Minibinder variants against an ABC transporter ATPase subunit

An aspartate stands out among the nonpolar side chains of one helix in the target, the ATPase subunit of an ABC nitrate/sulfonate/bicarbonate family transporter from Actinomycetes. An 86-residue minibinder is modelled across this helix and its surroundings. Every structure and outcome here is computed, and none has been measured.

Target sequence: MSVGGLAGLVEIVHSHNGQTDLPDLADELSFEVDDLLPLVDAAALLGFIEVDGAQLFLTEDGRAWGRADIQESKKLFARLSAAHAPLVRTILTALENSDDGALRDDFFLDLLRRGFSGADARVQLDIAIQWGRYAELFDYDADSGELVLGEVAAAFGV

Starting binder sequence: GYEEIERKLVKLSELKDFDEFRSLAFEIVKDAKKFLEEGKKMDKDERDLRRKQYYTTMYAVYRLIRAQILASLKRASILLNEIFGN

Backbone model:
């Protein structure tokens, strides 16, 4: 689920006065169900929408995010992802506790494989990486596989 | 019908074994797709209702998969506390 997709979803729900349903949303986005549901669930997890049956409702945080400029959008996303996205919080905590604020992605993949297949673990980790990078909580170098704590936290580290 | 799908969703929410969870989740998805397809032969109101029920079902399955993800993350968090916390 891309951050851009989340922003698009929030914008569409807002254009319907903060309320729509899943079939109408799918039709408007021209999405199949398997593309729509991860996006809807991500938005619900982060607290941008609430879902009741097939109905979607924009939350106060969703409205705030939709109106925010880029810097406020990143700040709100960082707060909500750290609060509501457990894998983002886990990565952030582990990096903060590491010696140099850096850990390899295979460290987290090994932890996830205790409950996921390798492919599923990679999908979950990639989502968390995208969200953490957008939020500027941490960065990721795909060539080395290294996650690195964001500049603000690193500037105050030892 | 839809009532049978709802019963399977309740069972899915109670399953602890991942292989059984996975098997039932695929079964529910298959049933939901058949339920939707059968609705295409019906009048517009029934088709629209079945489509909403389809999306409701599919989202419920997705949320239950997310619950499996959260349980796995809880186990990972415990390990992180053992390695880095105390």
């Amino acid at each position: 689920m891309s951050v851009g997709g989340l922003a698009g979803l929030v914008e569409i729900v807002h254009s319907h006065n903060g309320q729509t349903d899943l079939p109408d949303l799918a039709d408007e986005l021209s999405f199949e169900v398997d593309d729509l549901l991860p996006l809807v669930d991500a938005a619900a997890l982060l607290g941008f929408i609430e879902v009741d049956g097939a109905q979607l409702f924009l939350t106060e945080d969703g409205r705030a995010w939709g109106r925010a400029d880029i810097q406020e959008s990143k700040k709100l996303f960082a707060r909500l992802s750290a609060a509501h996205a457990p894998l983002v919080r886990t990565i952030l905590t582990a990096l903060e506790n590491s010696d140099d604020g850096a850990l390899r992605d295979d460290f987290f993949l090994d932890l996830l494989r205790r409950g996921f297949s390798g492919a599923d673990a990679r999908v979950q980790l990639d989502i968390a990486i995208q969200w953490g990078r957008y939020a500027e909580l941490f960065d990721y170098d795909a060539d080395s596989g290294e996650l690195v704590l964001g500049e603000v936290a690193a500037a105050f580290g030892v | 019908g839809y009532e049978e799908i709802e019963r399977k969703l309740v069972k899915l929410s109670e399953l602890k074994d991942f292989d059984e969870f996975r098997s039932l989740a695929f079964e529910i998805v298959k049933d939901a797709k058949k339920f939707l397809e059968e609705g295409k032969k019906m009048d517009k109101d029934e088709r629209d209702l079945r489509r909403k029920q389809y999306y409701t079902t599919m989202y419920a399955v997705y949320r239950l998969i997310r619950a499996q993800i959260l349980a796995s993350l809880k186990r990972a968090s415990i390990l992180l506390n053992e390695i880095f916390g105390n």

That aspartate, Asp41, meets Tyr59, Tyr62 and Arg66 on binder helix 3, while binder helix 4 begins against target Phe107 and Leu111. Each variant is made from, and compared with, the parent sequence, meaning the best design so far.

R51Y, in helix 3, lowers predicted affinity. Binder Arg51 rests against target Pro23 and forms a salt bridge with target Asp27. With tyrosine, the binder cannot be placed reliably, so there are no new contacts to interpret. A rigid aromatic ring may fit poorly here, and Arg51 stays.

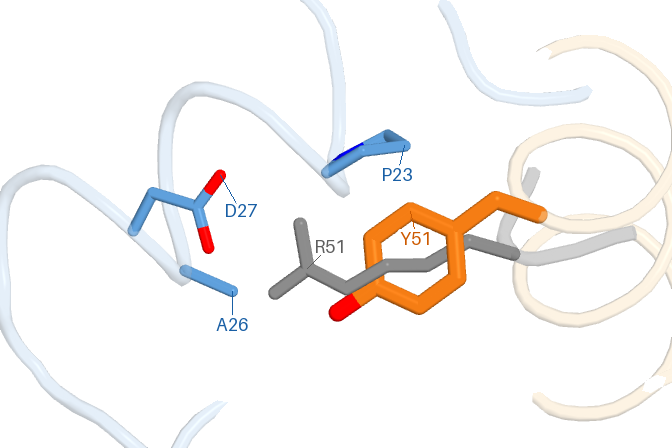
R51Y with target Pro23, Ala26 and Asp27, showing the old side chain in gray, the new one in orange and target residues in blue. In every panel, a dashed line is a polar contact in that particular model; the text follows the consensus of the predictions, so the two can differ.

I69V leaves predicted binding about the same. Binder Ile69, late in helix 3, touches target Phe116 and Gln124. Valine, one carbon smaller, keeps only Phe116, which suggests that the Gln124 contact adds little. The parent sequence is unchanged.

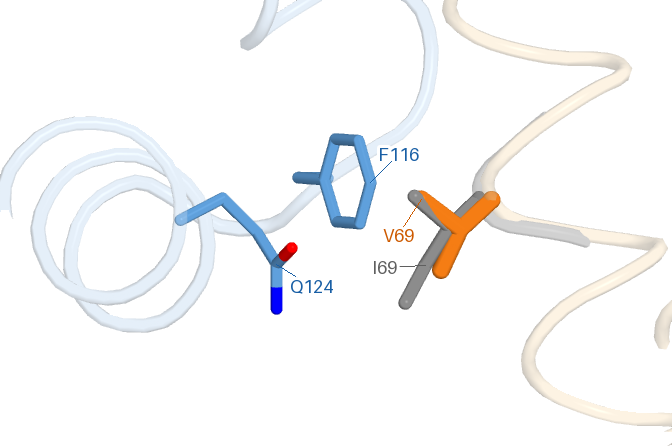
I69V with target Phe116 and Gln124.

With R51I, predicted affinity holds steady. Isoleucine still lies against target Pro23 but cannot pair with Asp27, and binder Tyr59 also loses its hydrogen bond to target Asp41. Neither polar interaction appears essential in this setting. The mutation is not carried forward.

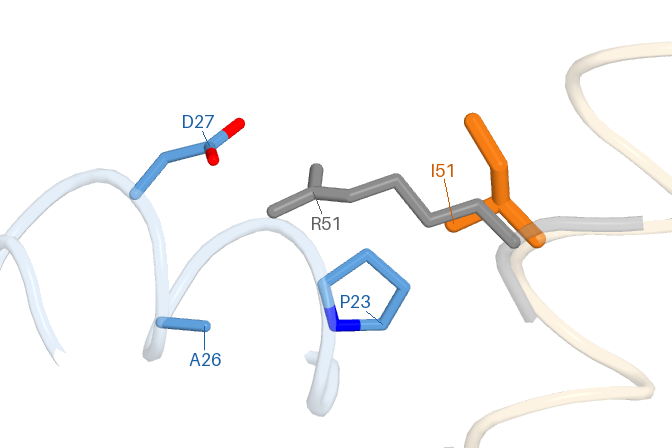
R51I beside target Pro23, Ala26 and Asp27.

R66N makes little difference to predicted binding. On helix 3, binder Arg66 touches target Leu45 and forms a salt bridge with Asp41. The shorter, neutral asparagine offers a hydrogen bond to Asp41 instead, which may be an adequate substitute. Binder Tyr54 also leaves target Val33. The parent sequence keeps arginine.

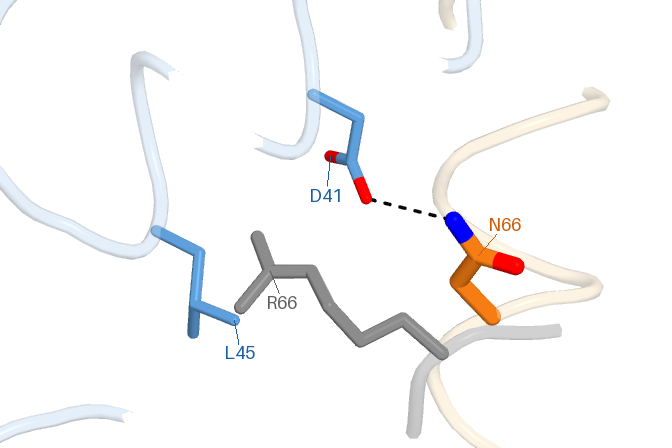
R66N with target Asp41 and Leu45.

For R51K, predicted affinity is essentially unchanged. Lysine is flexible and positively charged like arginine, and it reproduces both the contact with target Pro23 and the salt bridge to Asp27. The similar chemistry fits the similar result, and Arg51 is retained.

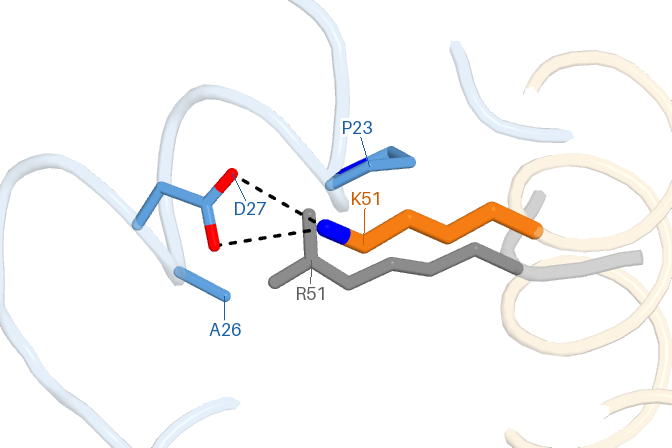
R51K near target Pro23, Ala26 and Asp27.

L80Y, in helix 4, has no clear effect on predicted binding. Binder Leu80 nestles among target Thr90, Ala94, Phe107 and Leu111, whereas the larger tyrosine reaches only Phe107. Either the aromatic contact compensates or this patch contributes little. The variant is set aside.

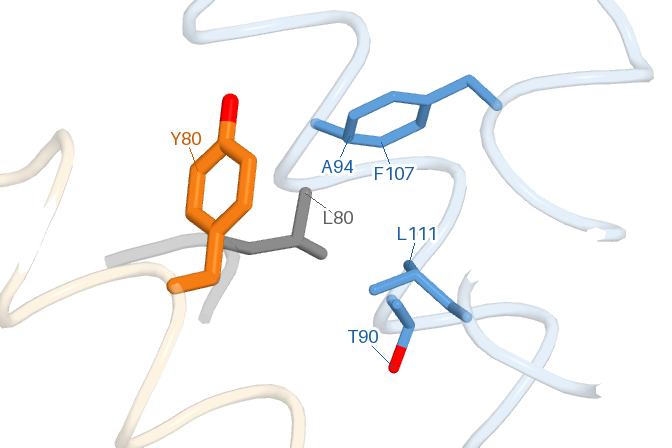
L80Y with target Thr90, Ala94, Phe107 and Leu111.

S72G makes predicted binding much stronger. Binder Ser72, in the loop between helices 3 and 4, forms a hydrogen bond to the backbone of target Gly115 and leans on Phe116. Glycine only grazes target Arg114 and Gly115, and binder Tyr54 loses its contact with target Val33. These losses do not explain the gain. Glycine allows backbone angles that other residues disfavor, so it may let the neighboring helices settle more comfortably on the target. This variant becomes the parent sequence.

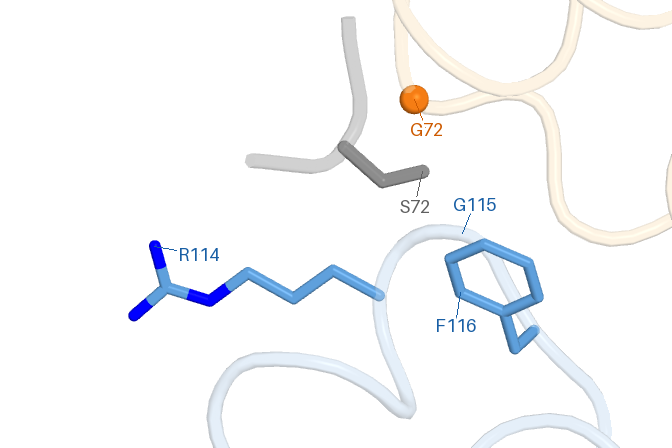
S72G with target Arg114, Gly115 and Phe116.

Predicted affinity is higher with K52W. Binder Lys52, in helix 3, forms a salt bridge with target Asp21 and touches Pro23 and Ala54. Tryptophan gives up the charge pairing but lies against all of these and Gly53 too, while binder Tyr54 regains target Val33. The broad indole ring probably covers this strand and loop better than a slender lysine can. K52W joins S72G in the parent sequence.

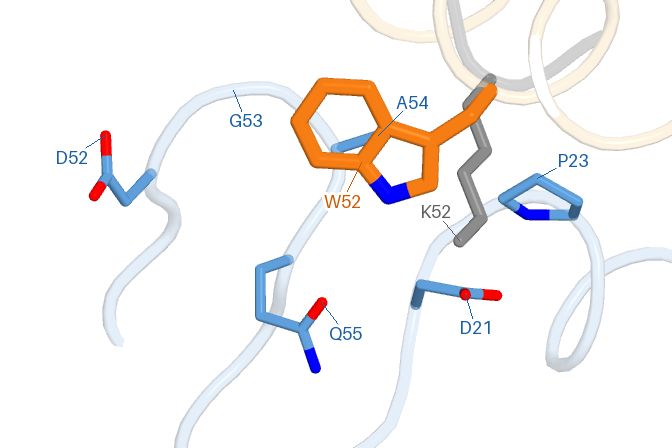
K52W with target Asp21, Pro23, Asp52, Gly53, Ala54 and Gln55.

Y55L gives much weaker predicted binding. On helix 3, binder Tyr55 spans a nonpolar patch formed by target Leu22, Pro23, Ala26, Val33 and Leu36. Leucine reaches only Leu22 and Pro23. Binder Trp52 also loses target Gly53, and the hydrogen bonds from binder Thr56 and Tyr59 to the target disappear. Hydrophobicity alone seems insufficient without the reach of the ring, and Tyr55 stays.

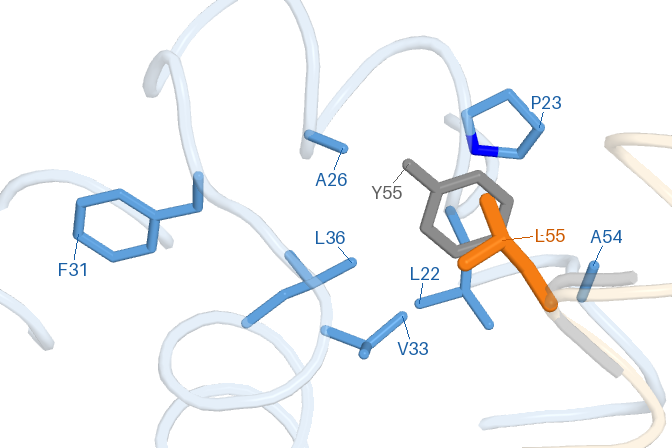
Y55L among target Leu22, Pro23, Ala26, Phe31, Val33, Leu36 and Ala54.

T56H leaves predicted affinity about level. Binder Thr56, in helix 3, touches target Gly53 and forms a hydrogen bond to the backbone of Ala54; histidine keeps only Gly53. Binder Trp52 trades target Pro23 for a hydrogen bond and packing with Gln55, binder Tyr59 gains target Leu22, and binder Tyr54 loses target Val33. The gains and losses may cancel, and the mutation is not adopted.

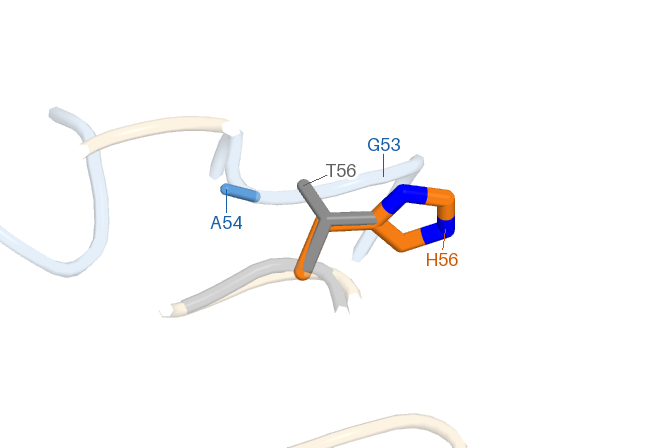
T56H with target Gly53 and Ala54.

Predicted binding is weaker with F84D. Binder Phe84, on helix 4, lies against target Leu37 in the current parent sequence, having started beside Phe107. Aspartate finds no lasting partner, and the binder shifts, picking up target Gln55, Leu45 and Pro86 while its Trp52 loses Pro23 and Gly53 and its Tyr55 loses Leu36. A small charged group is probably a poor match for the leucine surface. Phe84 is kept.

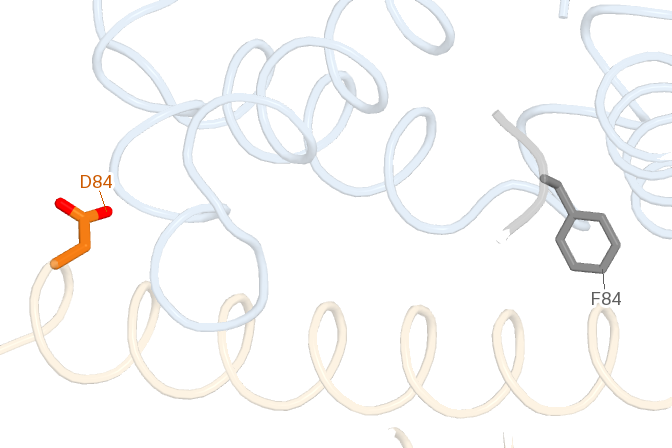
F84D with the old binder laid onto the new pose and no target residue close enough to be drawn.

M58R, in helix 3, results in lower predicted affinity. Arginine preserves the methionine's contact with target Val33 and adds a salt bridge to Asp34, but the binder moves. Its Leu70 and Leu73 gain contacts around target Pro86, while its Trp52, Tyr55 and Lys74 lose target Pro23, Leu36 and Gly115, respectively. The new charge pair apparently does not repay the disturbed packing, so Met58 remains.

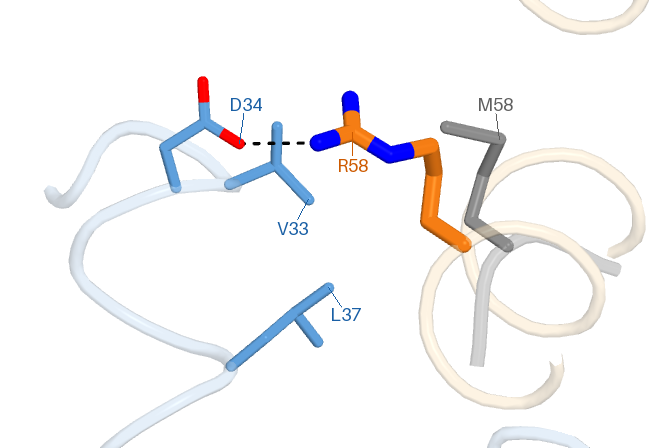
M58R with target Val33, Asp34 and Leu37.

With T56S, predicted binding is stronger. Serine lacks threonine's methyl group and sits against target Gly53 and Ala54 without the former backbone hydrogen bond. Binder Trp52 exchanges target Pro23 for a hydrogen bond to Gln55, and binder Lys74 loses target Phe116. The Gln55 bond also appears with T56H, so it is unlikely to explain the gain alone; a smaller side chain may simply fit this target loop better. T56S enters the parent sequence.

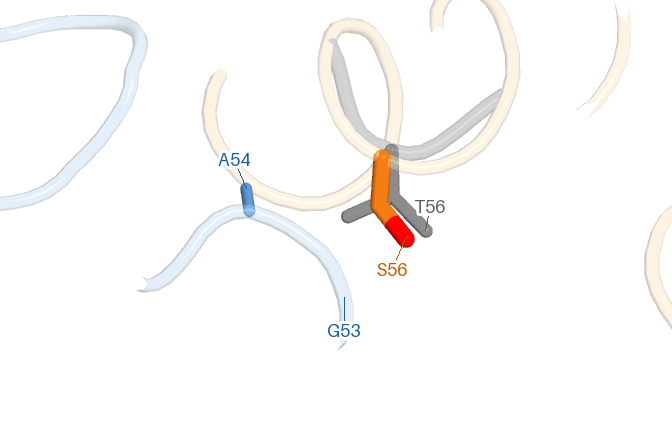
T56S with target Gly53 and Ala54.

W52K, which restores the starting residue, lowers predicted affinity. Lysine recovers the salt bridge to target Asp21 and the contact with Pro23, but gives up Gly53 and the hydrogen bond to Gln55. Binder Arg66 also loses its packing against target Asp41. Broad coverage again seems worth more here than charge pairing, and Trp52 stays.

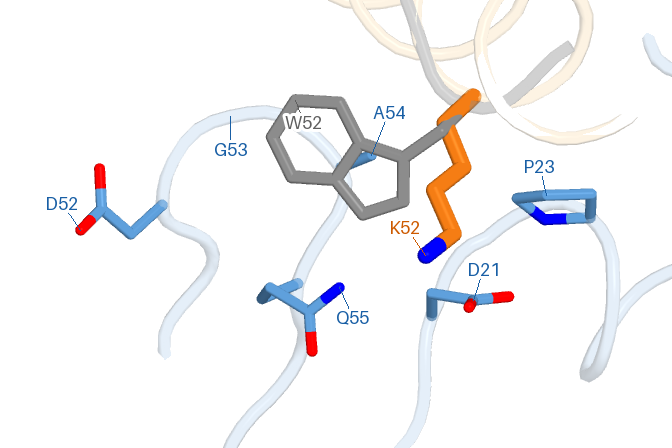
W52K with target Asp21, Pro23, Asp52, Gly53, Ala54 and Gln55.

Predicted affinity is far lower for Y59K. Binder Tyr59, on helix 3, lies against target Leu37, Val40 and Val51 and forms a hydrogen bond with Asp41. Lysine could in principle pair with that aspartate, but the variant yields no trustworthy arrangement of the complex. Losing the ring from this largely nonpolar surface is a plausible cause. The parent sequence keeps Tyr59.

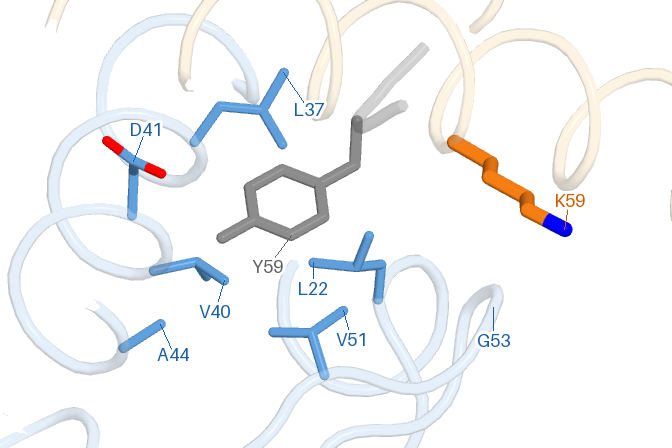
Y59K with target Leu22, Leu37, Val40, Asp41, Ala44, Val51 and Gly53.

Y54K makes predicted binding much weaker. Binder Tyr54, also on helix 3, only brushes target Val33, and lysine makes no persistent contact. Binder Trp52 loses its bond to target Gln55 and binder Tyr55 loses target Leu36, while binder Tyr59 and Phe84 gain target Leu22 and Ala94, respectively. The direct contacts do not account for so large an effect; the tyrosine may support the binder's fold or position its neighbors. The mutation is dropped.

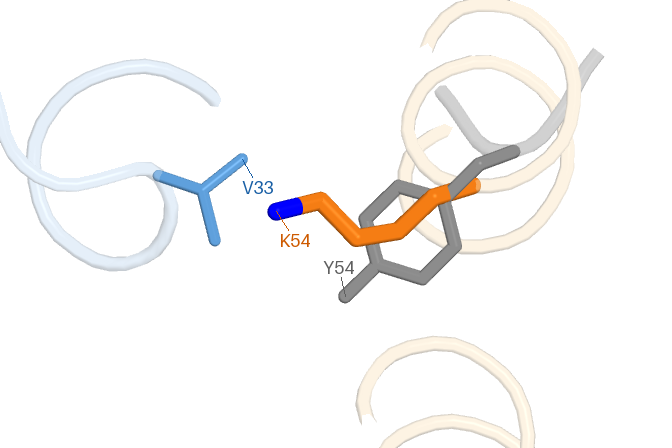
Y54K with target Val33.

The best design overall is K52W+T56S+S72G, with a confidently modelled interface and much stronger predicted binding than the starting sequence.

Final binder sequence: GYEEIERKLVKLSELKDFDEFRSLAFEIVKDAKKFLEEGKKMDKDERDLRRWQYYSTMYAVYRLIRAQILAGLKRASILLNEIFGN

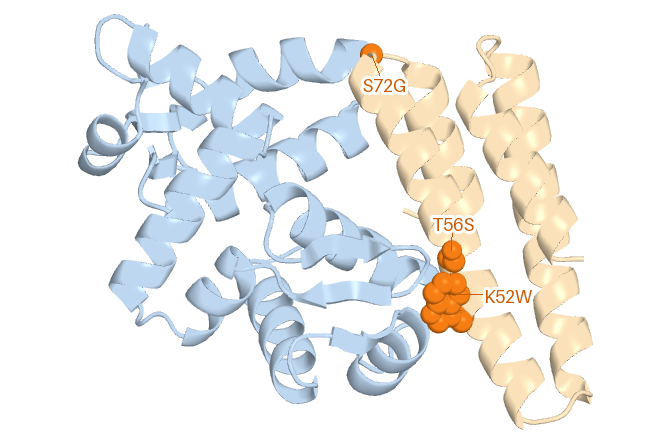
The whole final complex, with the target in pale blue, the binder in pale orange and the side chains that differ from the start as orange spheres.

Against this target, the predictions favor an interface carried by aromatic residues on binder helix 3. Tyr55 covers the nonpolar patch around target Leu22, Val33 and Leu36, Tyr59 combines ring packing with a hydrogen bond to target Asp41, and Trp52 spreads over target Asp21, Gly53 and Ala54 while bonding to Gln55. In the binder they also favor a small serine at 56, glycine in the loop at 72, methionine over arginine at 58, phenylalanine over aspartate at 84, and Tyr54 despite its slight contact. Binder Tyr62, Lys74, Ser77 and Asn81 also touch the target, but their contributions are untested.

There is more latitude at binder position 51 (arginine, lysine or isoleucine), 66 (arginine or asparagine), 69 (isoleucine or valine) and 80 (leucine or tyrosine), at least in the starting background. The predictions disfavor tyrosine at 51, leucine at 55, lysine at 52, 54 or 59, and salt bridges gained at the expense of packing.